A binder for this site on a leucine-rich repeat-containing protein from Treponema has to satisfy a chemically mixed surface. Aromatic and aliphatic side chains, which favor burial, lie among polar and charged groups that need partners once water is displaced. Effects on binding, like the structures described here, are computed predictions with no experimental input.

Target sequence: MKKNYLLLLFFFISFEIFAENVELKIILQDGIEYTESFDKDSKSITLVSKGNFRLKELTDIQGLEQFENLTNFCMYFFQYKGNYSFLKKIKNLKDLGLIRCGAETLNFLEDLTLLENCELELDFAKENQKSIETIDVNLEKLKYIKKITINNRMSHIPPFVKVKNKPELLLDTTNIKNLNKKDFKYAKQYSVIKSLNPNPQWYFEK

Starting nanobody: QVQLQESGGGLVQPGGSLRLSCAASGTTEKAQLMGWYRQAPGKERELVASIKLSGDAIYAESVEGRFTISRDNVKNTLYLQMNSLKPEDTAMYYCRDMTRFSWGQGTQVTVSS

Predicted complex (target, then binder):
């Protein structure tokens, strides 16, 4: 009798080790799709564009709402022209990474209200670079923001307005040659502005 | 906060081999994605290889077949085995926690006859 209960407890413990997995659906152009499996209780998900489909444009990611404990989400190497509306499905998003991913604007950040850290390295067409550098992005709702990292060689300070909490801003400053009046206005919103490459680098420190 | 320490760089002749190591500390939680980047003088930092917690890896075209990324999830350590080294592989090599956005300090690899 005791041996049977011990085996049942061990089997129950073994069953818990194989935690429930759920799937994200990655939807590409031309109706191509694939899935990625993750632990339903994952706090962190990182997606990397699948090599045999990397030349296909991403259109949607489905199933992010299944991860109630998810706080960190990163994407690498996705060709994308959408508005990142699927990010809103992540109820507790605190840390966002979009690395070598497409974007037309940064306004999708405006509704990521729990965001604490954001790291961006975006692939965009030349025409989109001007838009990203000049169209104001209202971060008023980002009440917990602590750090913003933009690893793009921008020509200007990012056009973020109504930034809260005096976060840190980390930039690749290689192409910032002269600061205009708008740049100084944007820059005042941060506790510190640092260059991403530590040596030899220059810093915007108070 | 995650701290990353690279080692294993050095001077090597063309055709030689090096193995880079990166020890991660400051957390017990394993990163979903780790990678090696390199930066040659006057060039942009580029991804060389990345590896998921599952062991799935991707490589830059310029190093595929010559370099092997691996990770020891028990030791929380990332490796890069670099074989058949060429002068164009000369760069500062950086370890990265690609989930938490952390960088190592870098280790120099110089391939010169």
């Amino acid at each position: 009798m005791k041996k049977n209960y011990l085996l049942l407890l061990f089997f129950f413990i073994s069953f818990e080790i194989f935690a429930e997995n759920v799937e994200l659906k990655i939807i590409l152009q031309d109706g191509i799709e694939y899935t990625e499996s993750f632990d339903k209780d994952s706090k962190s998900i990182t997606l990397v564009s699948k090599g045999n489909f990397r030349l296909k444009e991403l259109t949607d990611i489905q199933g992010l709402e299944q991860f109630e404990n998810l706080t960190n989400f990163c994407m690498y190497f996705f060709q994308y022209k959408g508005n990142y509306s699927f990010l809103k499905k992540i109820k507790n998003l605190k840390d966002l990474g979009l690395i070598r991913c497409g974007a037309e604007t940064l306004n999708f950040l405006e509704d990521l209200t729990l965001l604490e850290n954001c790291e961006l390295e975006l692939d965009f067409a030349k025409e989109n670079q001007k838009s990203i550098e000049t169209i104001d992005v209202n971060l008023e709702k980002l009440k917990y923001i602590k750090k913003i990292t933009i690893n793009n060689r921008m020509s200007h300070i990012p056009p973020f307005v109504k930034v809260k909490n005096k976060p840190e801003l980390l930039l690749d400053t290689t192409n910032i040659k002269n600061l205009n009046k708008k740049d100084f206005k944007y820059a005042k919103q941060y506790s510190v502005i640092k260059s991403l490459n530590p040596n030899p680098q220059w810093y915007f420190e108070k | 906060q995650v701290q990353l320490q690279e080692s294993g760089g050095g001077l090597v002749q063309p055709g030689g081999s090096l193995r880079l190591s990166c020890a991660a500390s400051g957390t017990t939680e394993k990163a979903q994605l780790m990678g090696w980047y390199r930066q040659a003088p006057g060039k942009e930092r580029e991804l060389v290889a990345s590896i998921k917690l599952s062991g799935d890896a991707i490589y830059a075209e310029s190093v595929e077949g010559r370099f092997t990324i691996s990770r020891d999830n028990v030791k929380n350590t990332l490796y890069l085995q670099m074989n058949s080294l060429k002068p164009e592989d000369t760069a500062m090599y950086y370890c990265r926690d690609m989930t938490r956005f952390s960088w190592g300090q870098g280790t120099q690899v110089t391939v010169s006859s």

Numbering is sequential along each chain, without an antibody scheme. All substitutions are in the binder, and target residues are identified as such. The starting design is the initial running best.

The first variant combines E29P and L33F in CDR1. E29 grazes target K43, while L33 rests against target T46, V48 and Y76. Predicted binding is much weaker, and no reliable binding mode emerges. Proline may distort the loop, or the larger ring may fit poorly.

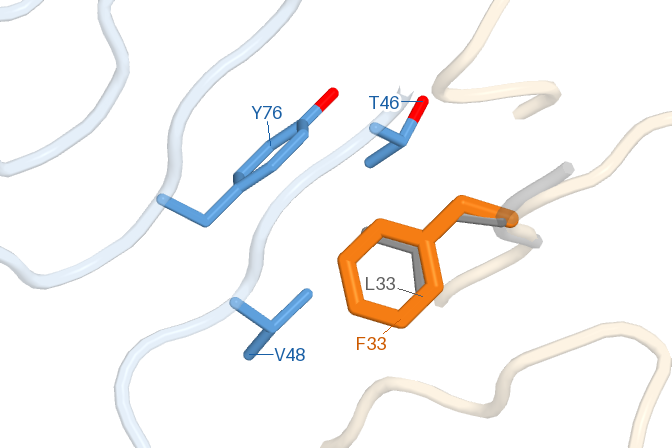
L33F beside target T46, V48 and Y76, with the old side chain gray, the new one orange and target residues blue. Dashes in these pictures mark polar contacts in a single prediction; the text counts only contacts that most of the models share.

Q32T in CDR1 is next joined by K52H and I58E in CDR2. Q32 contacts target S44, K52 forms a salt bridge with target E36 and meets target V48, and I58 brushes target V48 and R54. The variant ranks far worse, with an uncertain placement. Histidine, shorter and mostly neutral, probably cannot replace lysine's ion pair.

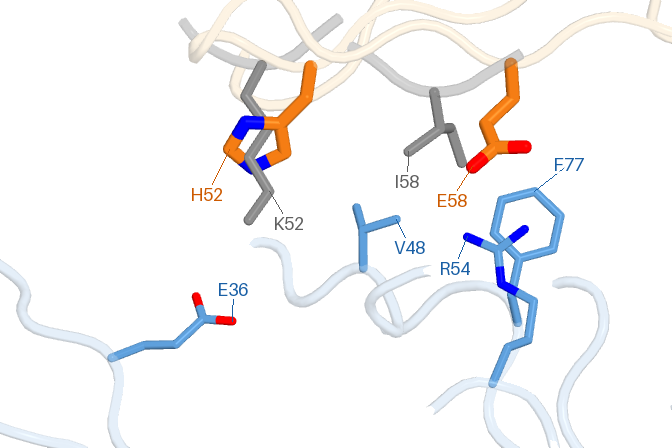
I58E and K52H with target E36, V48, R54 and F77.

L33F, K52L and M98F alter the leucine against target Y76, the lysine paired with target E36, and a CDR3 methionine that both contacts that tyrosine and hydrogen-bonds to it through the backbone. The predicted effect is strongly negative, leaving no dependable complex. Lost charge and crowding by the new rings are both plausible causes.

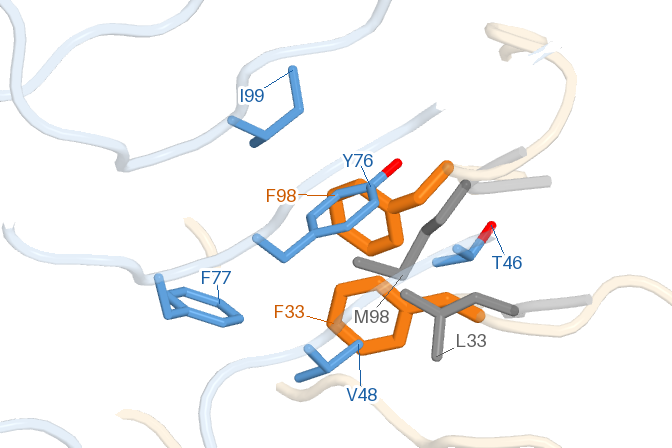
L33F and M98F with target T46, V48, Y76, F77 and I99.

Another variant pairs E29Y, near target K43, with T99F and F101W in CDR3. T99 hydrogen-bonds to target T46 and, by its backbone, to target N72; F101 lies against target C74, L96, G97 and E119. Predicted affinity decreases sharply, and the orientation is unresolved. The added bulk may not fit, and phenylalanine lacks threonine's hydroxyl.

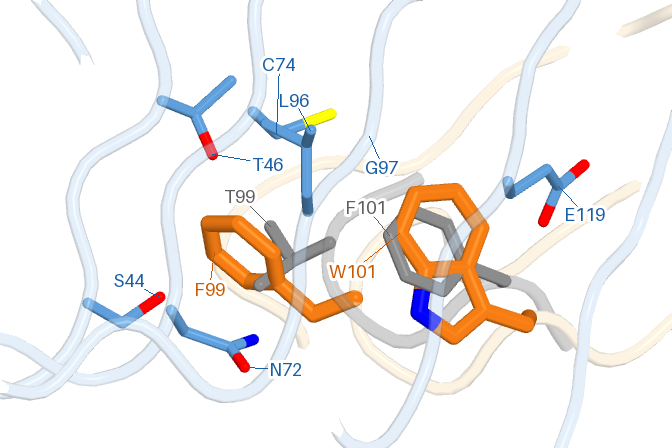
F101W and T99F with target T46, N72, C74, G97 and E119.

I58Q, R96H and F101A change the light contact with target V48, a CDR3 salt bridge to target E119, and the ring over target C74. The combination is predicted to be highly damaging and cannot be placed reliably. Losing both a charge pair and a broad nonpolar surface could account for this.

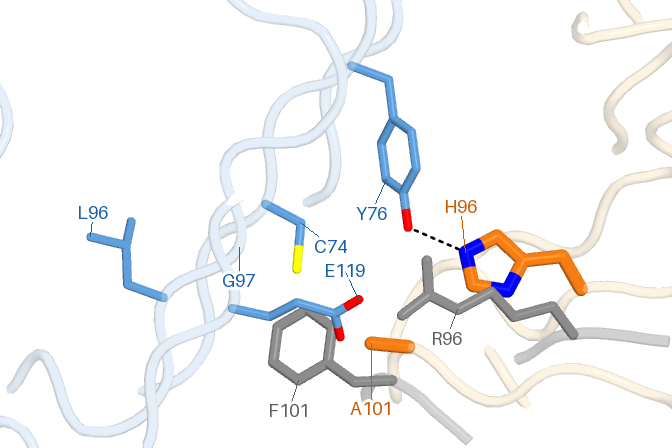
F101A and R96H with target C74, Y76, L96, G97 and E119.

L33F is then combined with I58N, replacing the leucine against target T46, V48 and Y76 and the isoleucine skimming target V48 and R54. This variant ranks worse. F33 keeps the leucine's partners and adds target F77, while N58 only grazes target R54. The binder shifts, however, and its Q32 leaves target S44, suggesting that the ring is accommodated at a cost elsewhere.

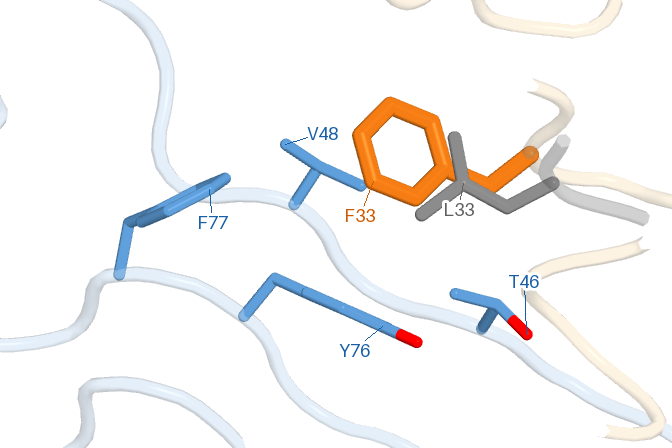
L33F with target T46, V48, Y76 and F77.

Q32S shortens the side chain touching target S44, and R96Y replaces the partner of target E119. Predicted binding is far weaker, with no trustworthy arrangement. Tyrosine cannot offer the carboxylate a positive charge, and serine may fall short of the surface.

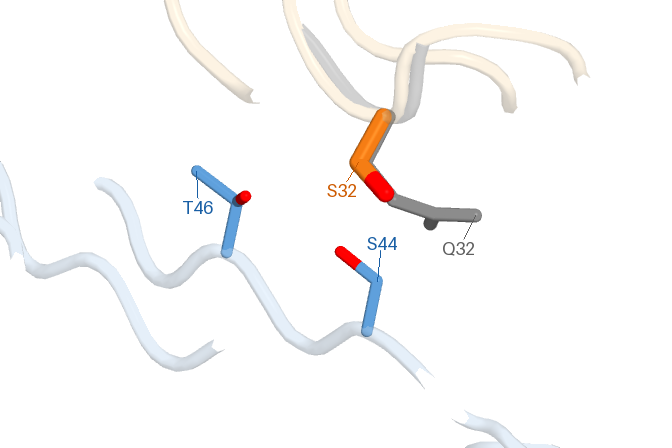
Q32S near target S44 and T46, with the variant overlaid on the earlier pose.

L33H and M98I both change residues lying against target Y76. The pair ranks far worse and yields no settled geometry. A polar ring and a β-branched chain may suit this aromatic patch less well than leucine and flexible methionine.

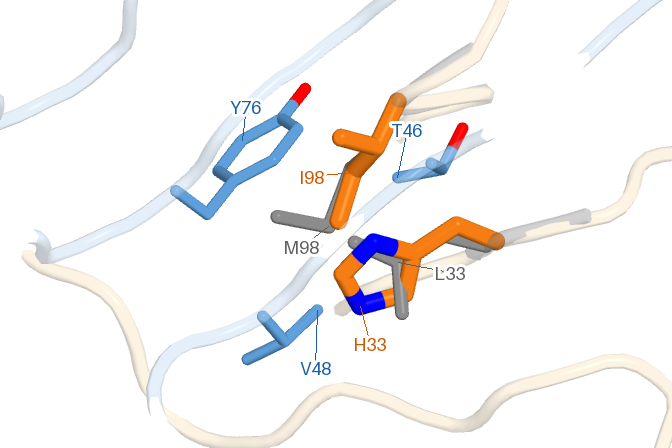
L33H and M98I near target T46, V48 and Y76, overlaid on the earlier pose.

Within CDR3, R96H, T99S and F101P alter the contacts with target E119, T46 and C74, respectively. Predicted affinity decreases greatly, and the binding mode is undetermined. Serine retains a hydroxyl, so the lost charge and aromatic ring are likelier explanations.

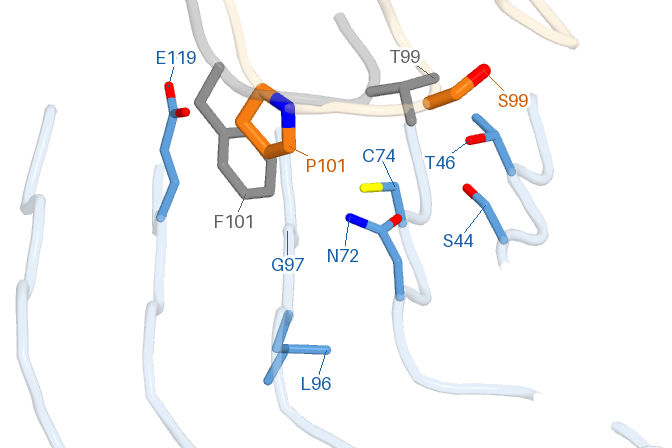
F101P and T99S with target T46, N72, C74, G97 and E119.

K52P and T99N replace the lysine paired with target E36 and the threonine bonded to target T46 and N72. The predicted effect is markedly negative, with no credible placement. Proline removes the charge and may also strain CDR2.

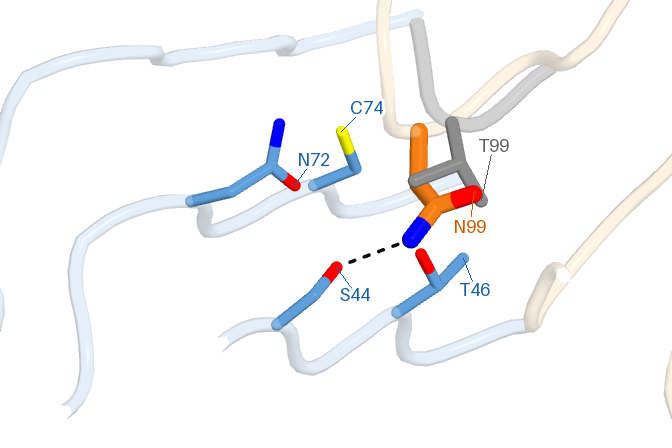
T99N with target S44, T46, N72 and C74.

Q32L, at the contact with target S44, is tested alongside L33F and I58N, whose original residues both meet target V48. The variant ranks far worse than the running best. The latter pair alone still gave a defined complex and this combination does not, which implicates leucine at 32, perhaps because the position needs a polar group.

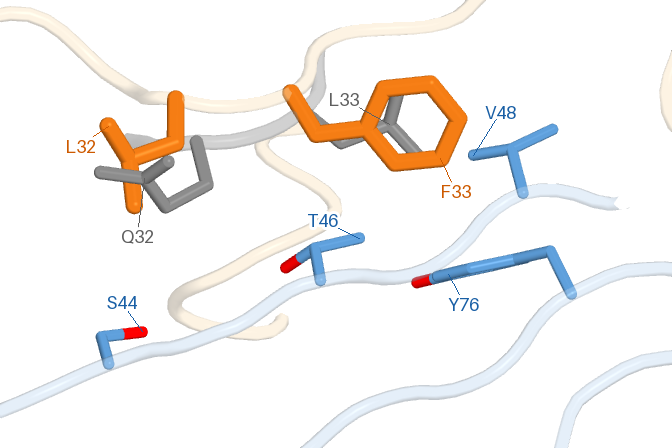
L33F and Q32L with target S44, T46, V48 and Y76.

R96N and T99I replace the CDR3 partners of target E119 and T46. Together they are predicted to be severely damaging, and the pose is uncertain. Asparagine is uncharged and isoleucine has no hydroxyl, so both polar links are probably compromised.

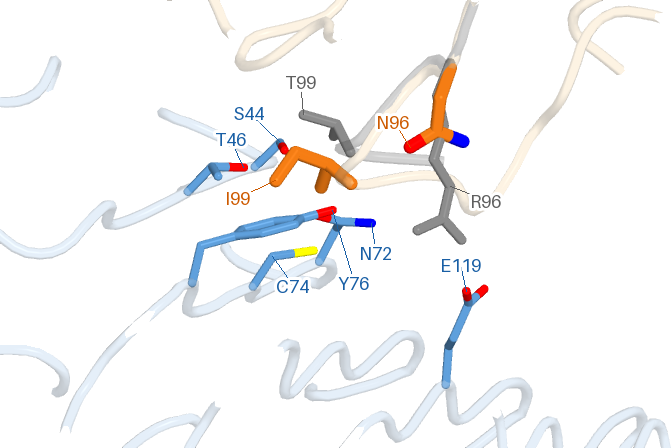
T99I and R96N near target T46, N72, Y76 and E119, overlaid on the earlier pose.

I58Q, R96Y and F101H revisit the residues facing target V48, E119 and C74, respectively. Predicted binding is much weaker, without a well-defined interface. The CDR3 changes give up charge and hydrophobicity, which could mask any effect of glutamine.

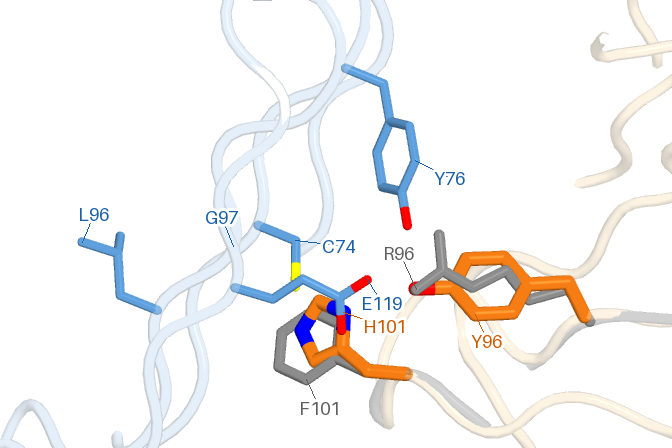
F101H and R96Y near target C74, Y76, G97 and E119, overlaid on the earlier pose.

I58P and Y59F change adjacent CDR2 residues. I58 lightly touches target V48 and R54, and Y59 has no persistent partner. The variant ranks better and becomes the running best. P58 now sits against target V48, and F59 against target R54 and F77. The gain plausibly reflects closer packing with CDR3 left intact, although neither substitution is isolated.

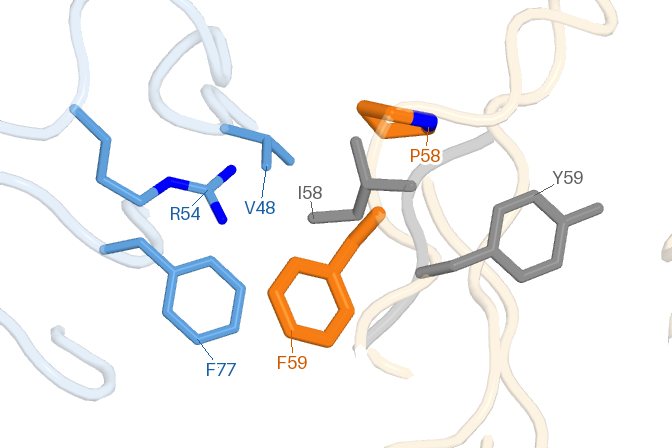
I58P and Y59F with target V48, R54 and F77.

On this background, A57P, P58Q and F59Y replace an alanine without a lasting contact, the proline on target V48, and the phenylalanine on target R54 and F77. Predicted affinity increases substantially, and this variant is carried forward as the running best. Q58 hydrogen-bonds to the backbone of target S49, G51, N52 and F53 and nestles against the last two. The restored Y59 bonds through its backbone to target N52. Elsewhere, binder L47 and S50 reach target F53, and binder E29 forms a salt bridge with target K43.

Glutamine's amide both donates and accepts hydrogen bonds, which likely suits the exposed backbone of this target loop. P57 makes no steady contact but may help shape CDR2. The earlier Q58 variants lacked this proline and also lost R96 and F101, so glutamine's benefit appears to depend on context.

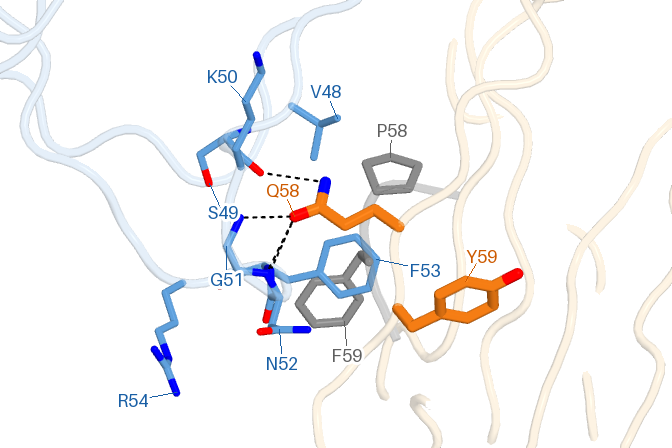
P58Q and F59Y with target V48, S49, G51, N52, F53 and R54.

M98L, T99R and F101H then alter the CDR3 contacts with target Y76, with target T46 and N72, and with target C74, G97 and E119, respectively. The variant ranks far worse than the running best and adopts a different pose. L98 meets target Y76 and F77, R99 forms salt bridges with target D95 and E119, and H101 hydrogen-bonds to target E119 and N151. These new interactions apparently do not compensate for abandoning the original arrangement.

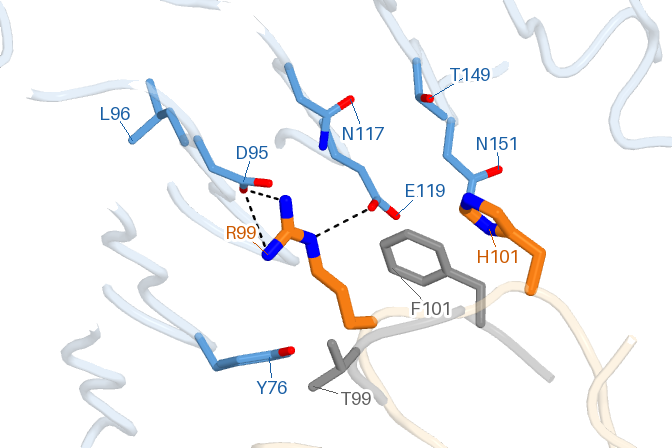
F101H and T99R with target Y76, D95, E119 and N151, with the old binder overlaid on the new pose.

The best design overall is the A57P, P58Q, F59Y variant, which differs from the start only by A57P and I58Q. It ranks far better than the start, and its interface is predicted with confidence.

Final sequence: QVQLQESGGGLVQPGGSLRLSCAASGTTEKAQLMGWYRQAPGKERELVASIKLSGDPQYAESVEGRFTISRDNVKNTLYLQMNSLKPEDTAMYYCRDMTRFSWGQGTQVTVSS

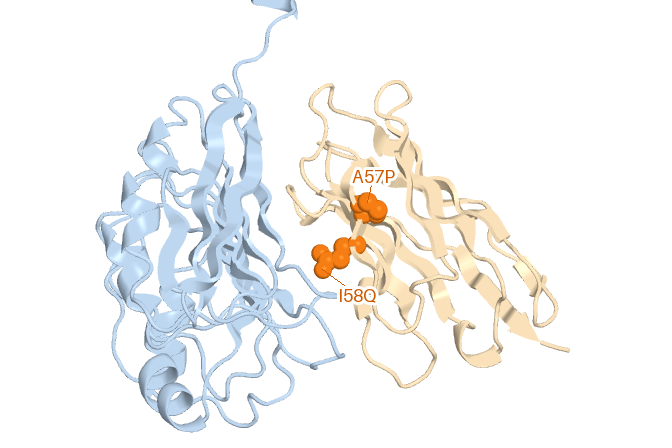
The final complex, with the target pale blue, the binder pale orange and side chains that differ from the start as orange spheres.

The predictions favor a binder that engages the target's S49–R54 loop while preserving its contacts with the neighboring strands. At the loop, the preferred combination is P57, an amide at 58 for the exposed backbone, and Y59. Framework residues support it: L47 and A60 lie against target F53, E61 pairs with target R54, and E64 hydrogen-bonds to target N52.

Elsewhere, the favored design has positive side chains at 52 and 96 for target E36 and E119, and a negative one at 29 for target K43. It keeps polar Q32 at target S44, aliphatic L33 on target T46 and V48, flexible M98 on target Y76, a small hydroxyl-bearing residue at 99 for target T46, and phenylalanine at 101 over target C74 and G97. The predictions argue against neutralizing K52 or R96, placing rings at 33, 98 or 99, making 32 hydrophobic, or replacing F101. Because substitutions were tested in groups, these preferences are better supported as a pattern than at any single position.